# Reading a lysine-flanked tryptophan site: substitutions in a three-digit-free minibinder walkthrough

The most distinctive residue of this site is the target's only tryptophan. Two lysines follow it closely in sequence, so a greasy, aromatic surface sits beside concentrated positive charge. A binder here has to satisfy both. The target is a DUF1499 domain-containing protein from Thermoactinomycetaceae, and the binder is an 87-residue helical minibinder. All structures and binding outcomes described here were computed; none was measured.

Target sequence: MSFLRRMFSGVTETGERDPDPELRTRYYRAPVKEVGETLEQLPARLSSFRMVHHDRERHEIMLEYRNPLGGKHDVVVTLFAVSPVRVAVDIHAATRGKMIDLGWNKKCIQAIYQHLDDIHPRVSGA

Starting binder sequence: MNWEQVMKAVIKIVEEMTQEEMEEFAEALYEQSGSIEKMEEMLEKFRKYLEDLKNDPNASVEEKIMMGVGVKLFEEALEIEKAKRAQ

Structure prediction before any mutation:
Amino acid sequence: MSFLRRMFSGVTETGERDPDPELRTRYYRAPVKEVGETLEQLPARLSSFRMVHHDRERHEIMLEYRNPLGGKHDVVVTLFAVSPVRVAVDIHAATRGKMIDLGWNKKCIQAIYQHLDDIHPRVSGA
Amino acid sequence: MNWEQVMKAVIKIVEEMTQEEMEEFAEALYEQSGSIEKMEEMLEKFRKYLEDLKNDPNASVEEKIMMGVGVKLFEEALEIEKAKRAQ
């Protein structure tokens, strides 16, 4: 039942020790401000995303993702400045409403990470 | 993994669903959709998207299985909700 339970939870998030390598926290060699600016540009590159709010004090970027079937997901990208030139990025994606997640939360996370990977050098977290 | 293997995996996952879980899902789906007609419209969109995934060389096996499970669950949910209104 674990596969079906993950579909029904409606929440997917990244973490340092997630058993799925594609859901592990990613690190980039860039200042936190630049990574935040990159995330502000995501809706212009991928129209399935809409900017909701960028909290620059907390380094949180809130997005809405519309899946291919019209369902919506609430997304929070959290940036942690490990150093002036190294940032850790975690992503929390949640299906809005009572609809099951058919893998869209993970696709959403991977699309965001791909956008970051395309622009900033990815580095190890250790 | 070919389509036949994908659908075999889909069926095994759907069979793990208990009757209670399926009825709870069906009720939630109906509530969100608002009507049987809207559920039928959604299912047709799911079926079309699944056919697109079947023919997409860049779609992962995981995507295909997940959407296949979604289609089967929606089909069963629709039958449950239609049966409620036939009685």

In the starting model, binder residues I13 and M17 covered target residues F3, L4 and F8. On helix 2, F25 packed against target F8 and I100, while E31 paired with target K98. On helix 3, F46 rested on target L69 and L102. Helix 4 brought binder E62 and E63 to target K106 and K107, with M66 and M67 packing nearby, M67 against W104 itself. Below, "the template" means the best design so far, and each trial is compared with it.

## 1. E21A, F25H and E62I

This trial combined three substitutions. On helix 2 of the binder, E21 had no steady target contact, while F25 packed on target F8 and I100. On helix 4, E62 formed a salt bridge with target K106.

The predicted effect was strongly negative, and the template stayed as it was. The model gave no reliable placement for the new side chains, so their contacts can't be read. One plausible factor is that isoleucine cannot pair with a lysine's charge, but the three changes came together and none can be singled out.

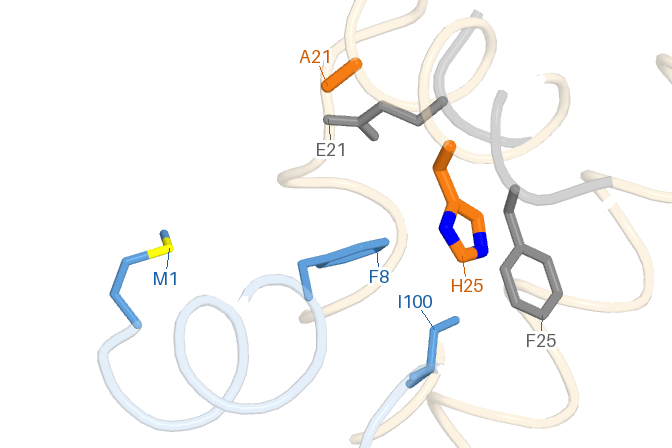
Close-up of F25H and E21A, with the old side chains in gray, the new ones in orange and target residues M1, F8 and I100 in blue. Here and below, any dashes link polar atoms that lie close in one sampled model; a bond that most other predictions lack is treated as absent in the text.

## 2. E31V

E31 sits on helix 2 of the binder, where its acid formed a salt bridge with target K98. Valine is shorter and uncharged.

Predicted affinity was about the same, and the template was kept. V31 made no steady contact with the target, so the salt bridge vanished with little predicted cost. A likely reading is that this charge pair contributed little to the modelled binding.

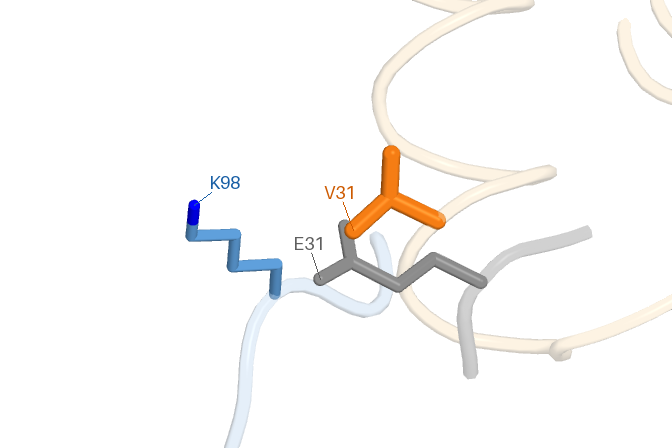
Close-up of E31V, with target residue K98.

## 3. E62L

This substitution tested binder position 62 by itself. On helix 4, E62 held a salt bridge with target K106, and leucine replaced its acid with a purely hydrophobic side chain.

By the model, the variant was less likely to bind, so the template did not change. The new side chain had no dependable modelled position. The probable reason is charge: leucine cannot offer K106 the negative partner that glutamate did.

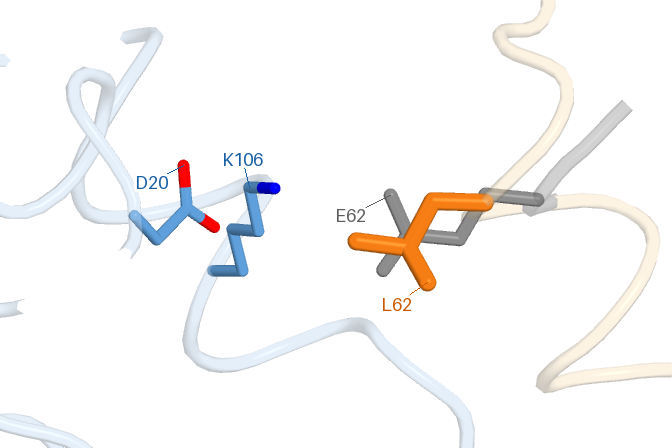
Close-up of E62L, with target residues D20 and K106.

## 4. I13S, Y49A and E63L

Three parts of the binder changed at once. I13 on helix 1 packed on target F3 and L4, Y49 on helix 3 packed on target P68, and E63 on helix 4 both packed on and formed a salt bridge with target K107.

Predicted affinity decreased sharply, and the template carried on unchanged. The interface was not modelled with enough confidence to assign new contacts. All three substitutions removed something that matched its surroundings, so lost hydrophobic contact and lost charge pairing may both have mattered; their shares can't be separated.

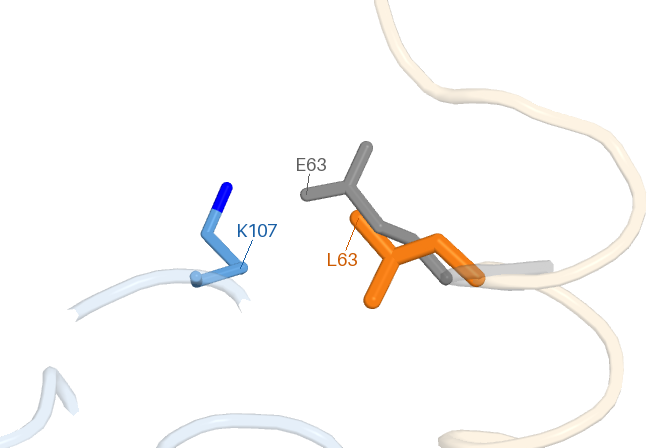
Close-up of E63L laid onto the earlier design's pose, with target residue K107.

## 5. E16Q, F46L and G70F

E16 on binder helix 1 only grazed target L4, and G70 on helix 4 was similarly marginal against target L102. F46 on helix 3 was more engaged, packing on target L69 and L102. The trial shortened that aromatic side chain, neutralized E16 and put a large ring in place of G70's hydrogen.

The predicted effect was negative, and the template remained in place. No trustworthy contacts emerged for the three new residues. Phenylalanine is far bulkier than glycine, so crowding at position 70 is possible, though the trial does not isolate it.

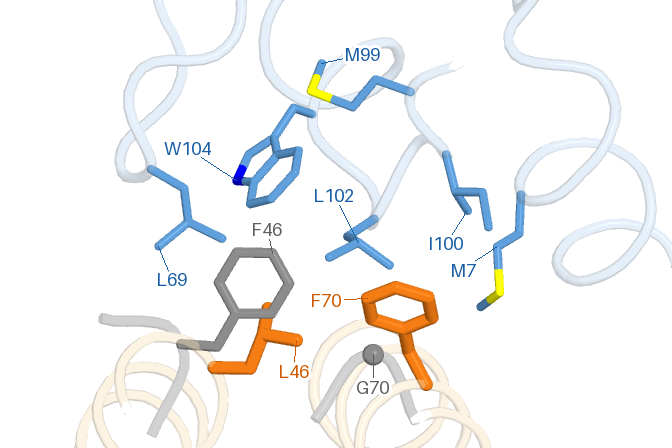
Close-up of F46L and G70F, with target residues M7, L69, M99, I100, L102 and W104.

## 6. F25L, K45R and Y49A

Here F25 on helix 2, which packed on target F8 and I100, became a smaller, non-aromatic residue. On helix 3, K45 had slight contact with target L69, and Y49 packed on target P68.

The model rated this combination less likely to bind, and the template was retained. It supplied no firm new contacts to compare. Alanine is much smaller than tyrosine, so lost surface around P68 may have contributed, but so may either of the other changes.

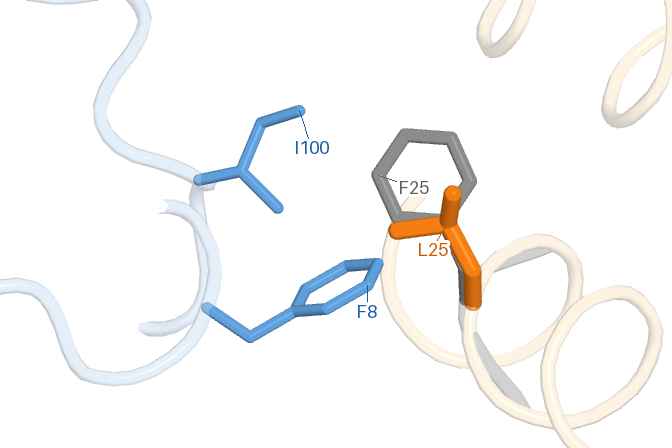
Close-up of F25L laid onto the earlier design's pose, with target residues F8 and I100.

## 7. E16D, E21L and V69T

E16 on helix 1 touched target L4 only lightly, and E21 on helix 2 had no steady contact. V69 on helix 4 packed on target M7.

There was next to no change in predicted affinity, and the template was not replaced. D16 kept the light touch on L4, L21 picked up packing on target F8, and T69 still packed on M7. Threonine is close to valine in size, which probably helped preserve that last contact. The new leucine contact brought no visible overall gain.

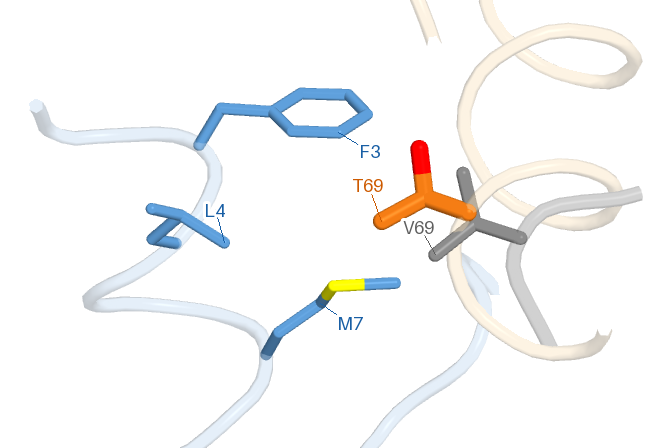
Close-up of V69T, with target residues F3, L4 and M7.

## 8. M17V, K45W and L73Y

M17, in a loop of the binder, packed on target L4 and F8. K45 on helix 3 lightly met target L69, and L73 on helix 4 had marginal contact with target L4 and I100. The substitutions shortened the first side chain and made the other two large and aromatic.

The predicted effect was strongly negative, so the template stood. No settled arrangement was available for the new side chains. Added bulk at 45 and 73 may have been hard to accommodate, but the combined test cannot say which substitution did the damage.

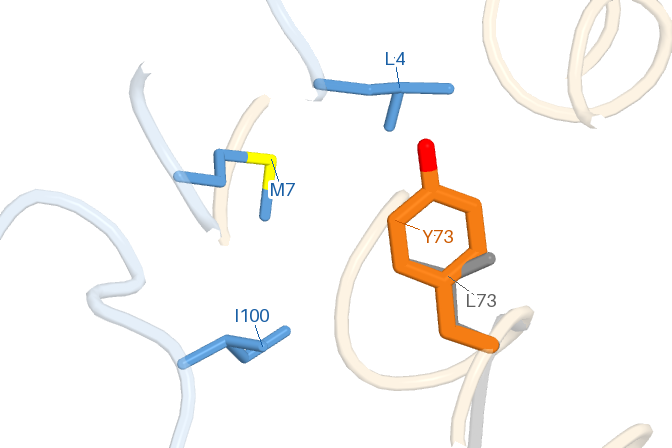
Close-up of L73Y laid onto the earlier design's pose, with target residues L4, M7 and I100.

## 9. E16D, E63W and V69E

E16 again contributed only a slight touch on target L4. E63 on helix 4 had packing and a salt bridge with target K107, while V69, on the same helix, packed on target M7.

Predicted affinity decreased, and the template was left as it was. The model did not define the new contacts confidently. The two helix 4 substitutions ran against their surroundings: tryptophan lacks the negative charge that paired with K107, and glutamate puts charge beside hydrophobic M7. That mismatch is a likely reason, without an assigned share for either change.

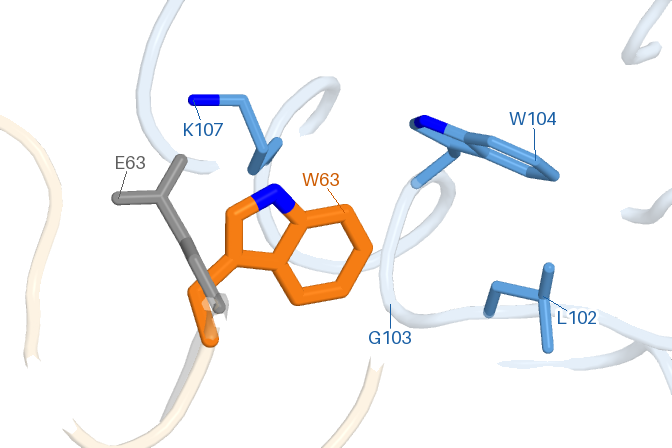
Close-up of E63W laid onto the earlier design's pose, with target residues L102, G103, W104 and K107.

## 10. A28G, M42W and E62P

A28 on helix 2 packed on target K98. M42 on helix 3 had no steady target contact, and E62 on helix 4 held its salt bridge with target K106.

By the model, this design was less likely to bind, and the template persisted. The new contacts could not be read with confidence. Proline has no charge for K106 and is also poorly suited to the middle of a helix, so E62P is a reasonable suspect, but the other two changes prevent a firm assignment.

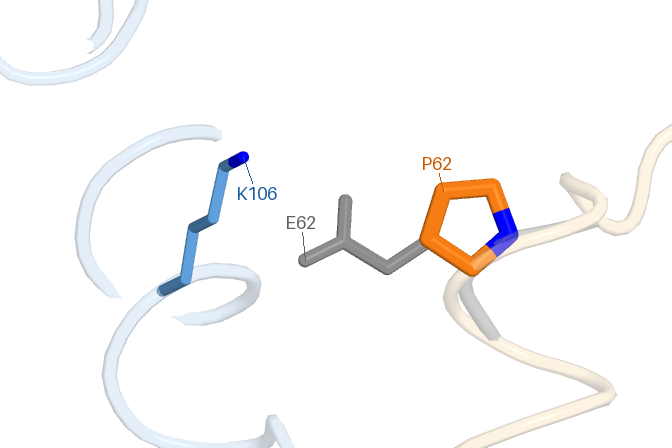
Close-up of E62P laid onto the earlier design's pose, with target residue K106.

## 11. F25K, K45M and M66A

F25 on helix 2 packed on target F8 and I100, and K45 on helix 3 barely reached target L69. M66 on helix 4 packed on target F3, M7, L102 and G103. The substitutions exchanged an aromatic ring for a charged chain, a charged chain for a hydrophobic one, and a long side chain for a very short one.

The predicted effect was positive, and all three substitutions entered the template. K25 still packed on F8, M45 now packed on L69, and A66 kept only F3. Binder Q32 also lost its hydrogen bond to the backbone of target M99. Methionine's hydrophobic character suits L69, which may have helped, but the contact list shows losses too and does not explain the gain on its own.

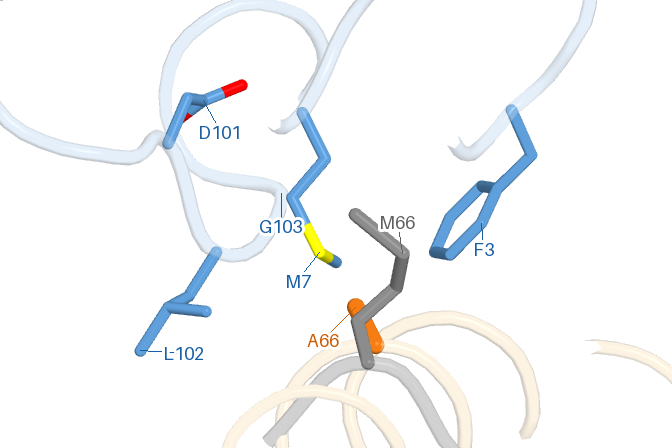
Close-up of M66A, with target residues F3, M7, D101, L102 and G103.

## 12. F46M

F46 sits on binder helix 3, where its ring packed on target L69 and L102. Methionine is also hydrophobic, but it is unbranched and flexible.

Predicted affinity increased by a large margin, and F46M joined the template. M46 packed on target M99 instead, and the binder's modelled placement shifted. Binder I13 gained F8, A28 gained K98, and K25 traded its packing on F8 for a hydrogen bond to the backbone of K98. M17 lost L4, and Q32 lost M99. Methionine's flexibility may have made the new arrangement easier to adopt, though these exchanged contacts do not account for so large an effect.

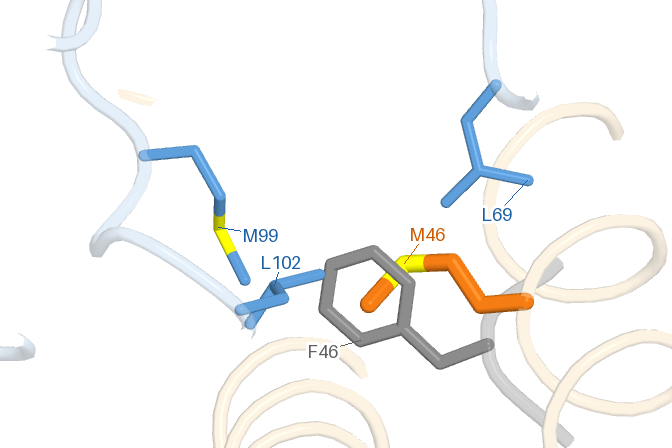
Close-up of F46M, with target residues L69, M99 and L102.

## 13. E62I

In the shifted template, E62 on helix 4 had more to do. It packed on target F3 and formed salt bridges with target R6 and K106, although it also lay near the like-charged D20. Isoleucine replaced it, alone.

The predicted effect was strongly negative, and the template was unchanged. I62 had no reliable modelled contacts. Losing the only negative charge at this position, with two basic target residues nearby, is the likely reason.

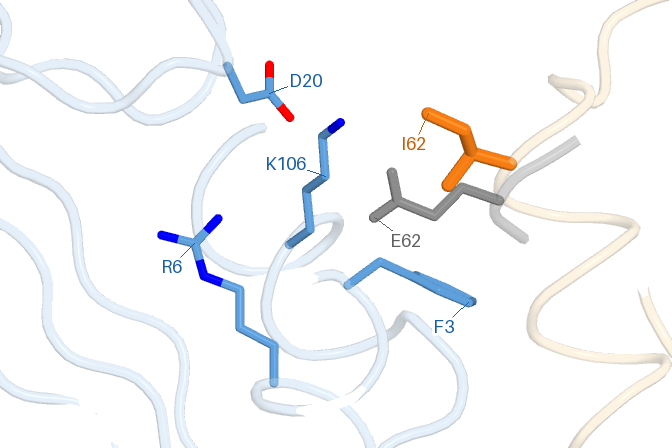
Close-up of E62I, with target residues F3, R6, D20 and K106.

## 14. K54R

K54 lies on helix 3 and made no steady contact with the target. Arginine kept the positive charge.

The model saw little difference, so the template was not updated. R54 also lacked a steady target contact. A same-charge exchange away from the interface would be expected to matter little.

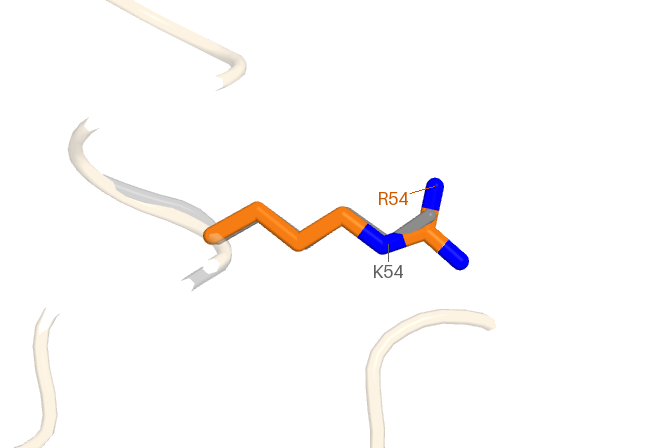
Close-up of K54R, with no target residue close enough to be drawn.

## 15. I13V, M42L and L73V

I13 on helix 1 packed on target L4 and F8, M42 on helix 3 grazed target L69, and L73 on helix 4 packed on target F8 and I100. All three replacements were hydrophobic.

Predicted affinity decreased, and the template held. V13 kept both contacts, and L42 packed on L69, but V73 kept only I100. Elsewhere, binder E24 gained packing and a salt bridge with target K98, K25 gained I100, and Q32 lost its contacts with G97 and K98. Valine is smaller than leucine, which fits the loss of F8 at position 73, but the combination leaves the cause of the decline open.

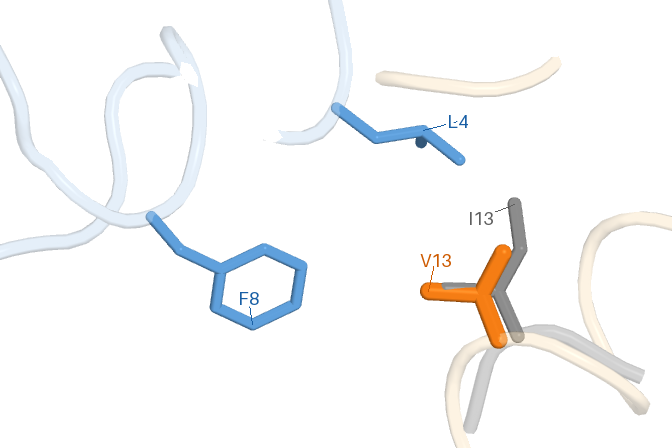
Close-up of I13V, with target residues L4 and F8.

## 16. I65M

I65 on helix 4 packed on target F3. Methionine gave the same position a longer, more flexible hydrophobic side chain.

The predicted effect was neutral, and the template was kept. M65 held F3 and added target M1. Binder E31 regained a salt bridge with K98, while I13 lost F8 and K25 lost its hydrogen bond to the K98 backbone. These gains and losses may have roughly offset one another.

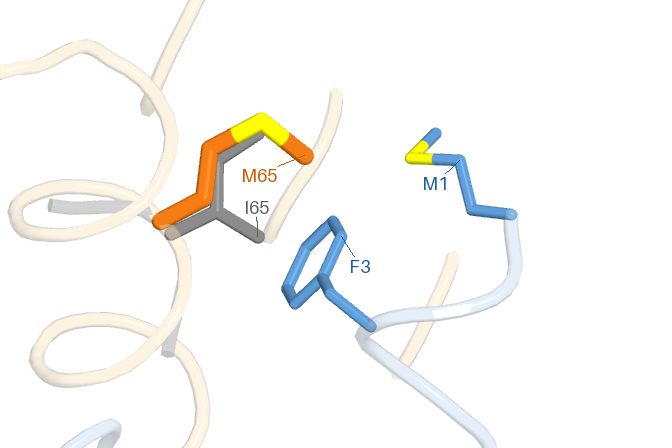
Close-up of I65M, with target residues M1 and F3.

## 17. L29I, M45K and F74Q

On helix 2, L29 packed on target M99. On helix 3, M45 packed on target L69, and on helix 4, F74 packed on target M99. The trial made a small change of shape at 29, restored lysine at 45 and replaced an aromatic ring with a polar side chain at 74.

By the model, the new design was more likely to bind, and all three substitutions were carried into the template. I29 kept M99, K45 barely met L69, and Q74 had no steady target contact. K25 gained packing on I100, while Q32 lost its contacts with G97 and K98. Isoleucine's similar size fits the retained M99 contact, but the contacts as a whole do not explain the improvement.

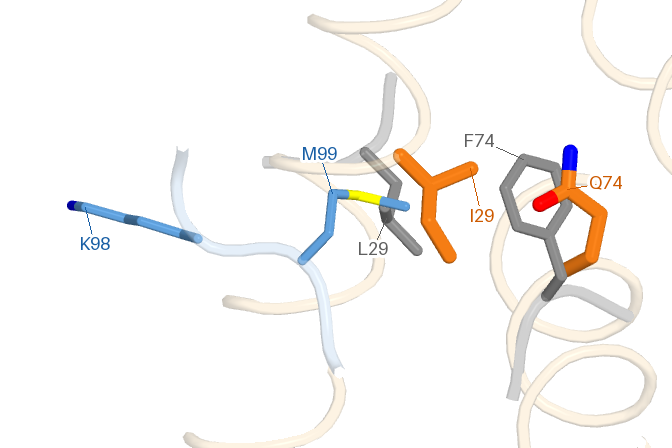
Close-up of L29I and F74Q, with target residues K98 and M99.

## 18. E63I

E63 on helix 4 packed on target K107 and formed a salt bridge with it. Isoleucine took its place as the sole substitution.

Predicted affinity decreased, and the template was retained. I63 packed on target G103 instead. Neighboring E62 lost its salt bridges with R6 and K106, along with its closeness to D20, while V69 gained I100. The likely cause is lost charge pairing with the target's basic residues, which the new hydrophobic contacts did not offset.

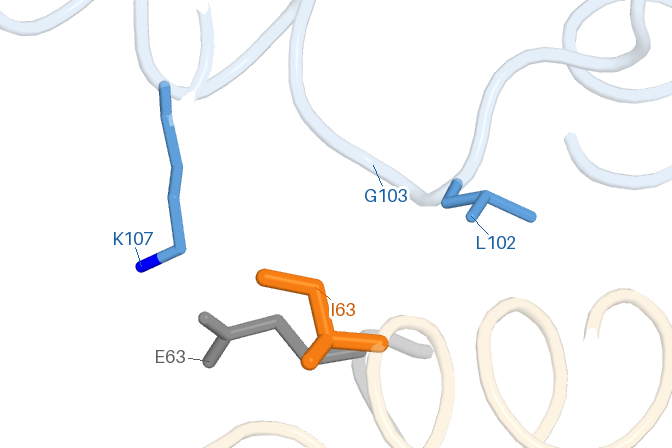
Close-up of E63I, with target residues L102, G103 and K107.

## The best design, and what this target wants

The best design overall was the one from trial 17. Relative to the start, it carried F25K, L29I, F46M, M66A and F74Q, and its predicted affinity was far higher.

Final binder sequence: MNWEQVMKAVIKIVEEMTQEEMEEKAEAIYEQSGSIEKMEEMLEKMRKYLEDLKNDPNASVEEKIAMGVGVKLQEEALEIEKAKRAQ

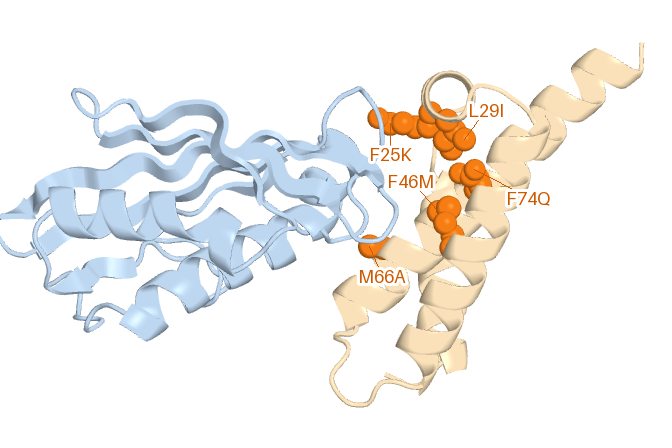
The whole final complex, with the target in pale blue, the binder in pale orange and the side chains that differ from the start shown as orange spheres.

The clearest preference is for acids on binder helix 4. The predictions favor glutamate at 62, facing target R6 and K106, and at 63, facing K107. Single substitutions to hydrophobic residues were unfavorable at both positions. Charge alone is not a universal rule, however: removing E31's salt bridge with K98 made little predicted difference.

The hydrophobic surface needs fitted side chains. Methionine at 46 was strongly favored over phenylalanine in a single test, while leucine there appeared only in an unfavorable combination. I13 and M17 cover L4 and F8 in the final model, M67 reaches L69, L102 and W104, and L73 meets I100. Keeping I13, M17 and L73 is the cautious choice, since their replacements appeared only in unfavorable combinations. Position 65 accepted either isoleucine or methionine.

Other lessons are less certain. Lysine at 25, alanine at 66, isoleucine at 29 and glutamine at 74 all arrived in favorable combinations, so their separate effects are unknown. Position 45 appeared as both methionine and lysine in improved designs, and contact with L69 there does not seem essential. At 69, valine or threonine looks safer than glutamate beside M7, again with the doubt that comes from combined changes.

Overall, the predictions favor keeping the acids opposite the basic patch, matching hydrophobic side chains to the groove around it, and not assuming that a larger ring or an extra contact will improve binding.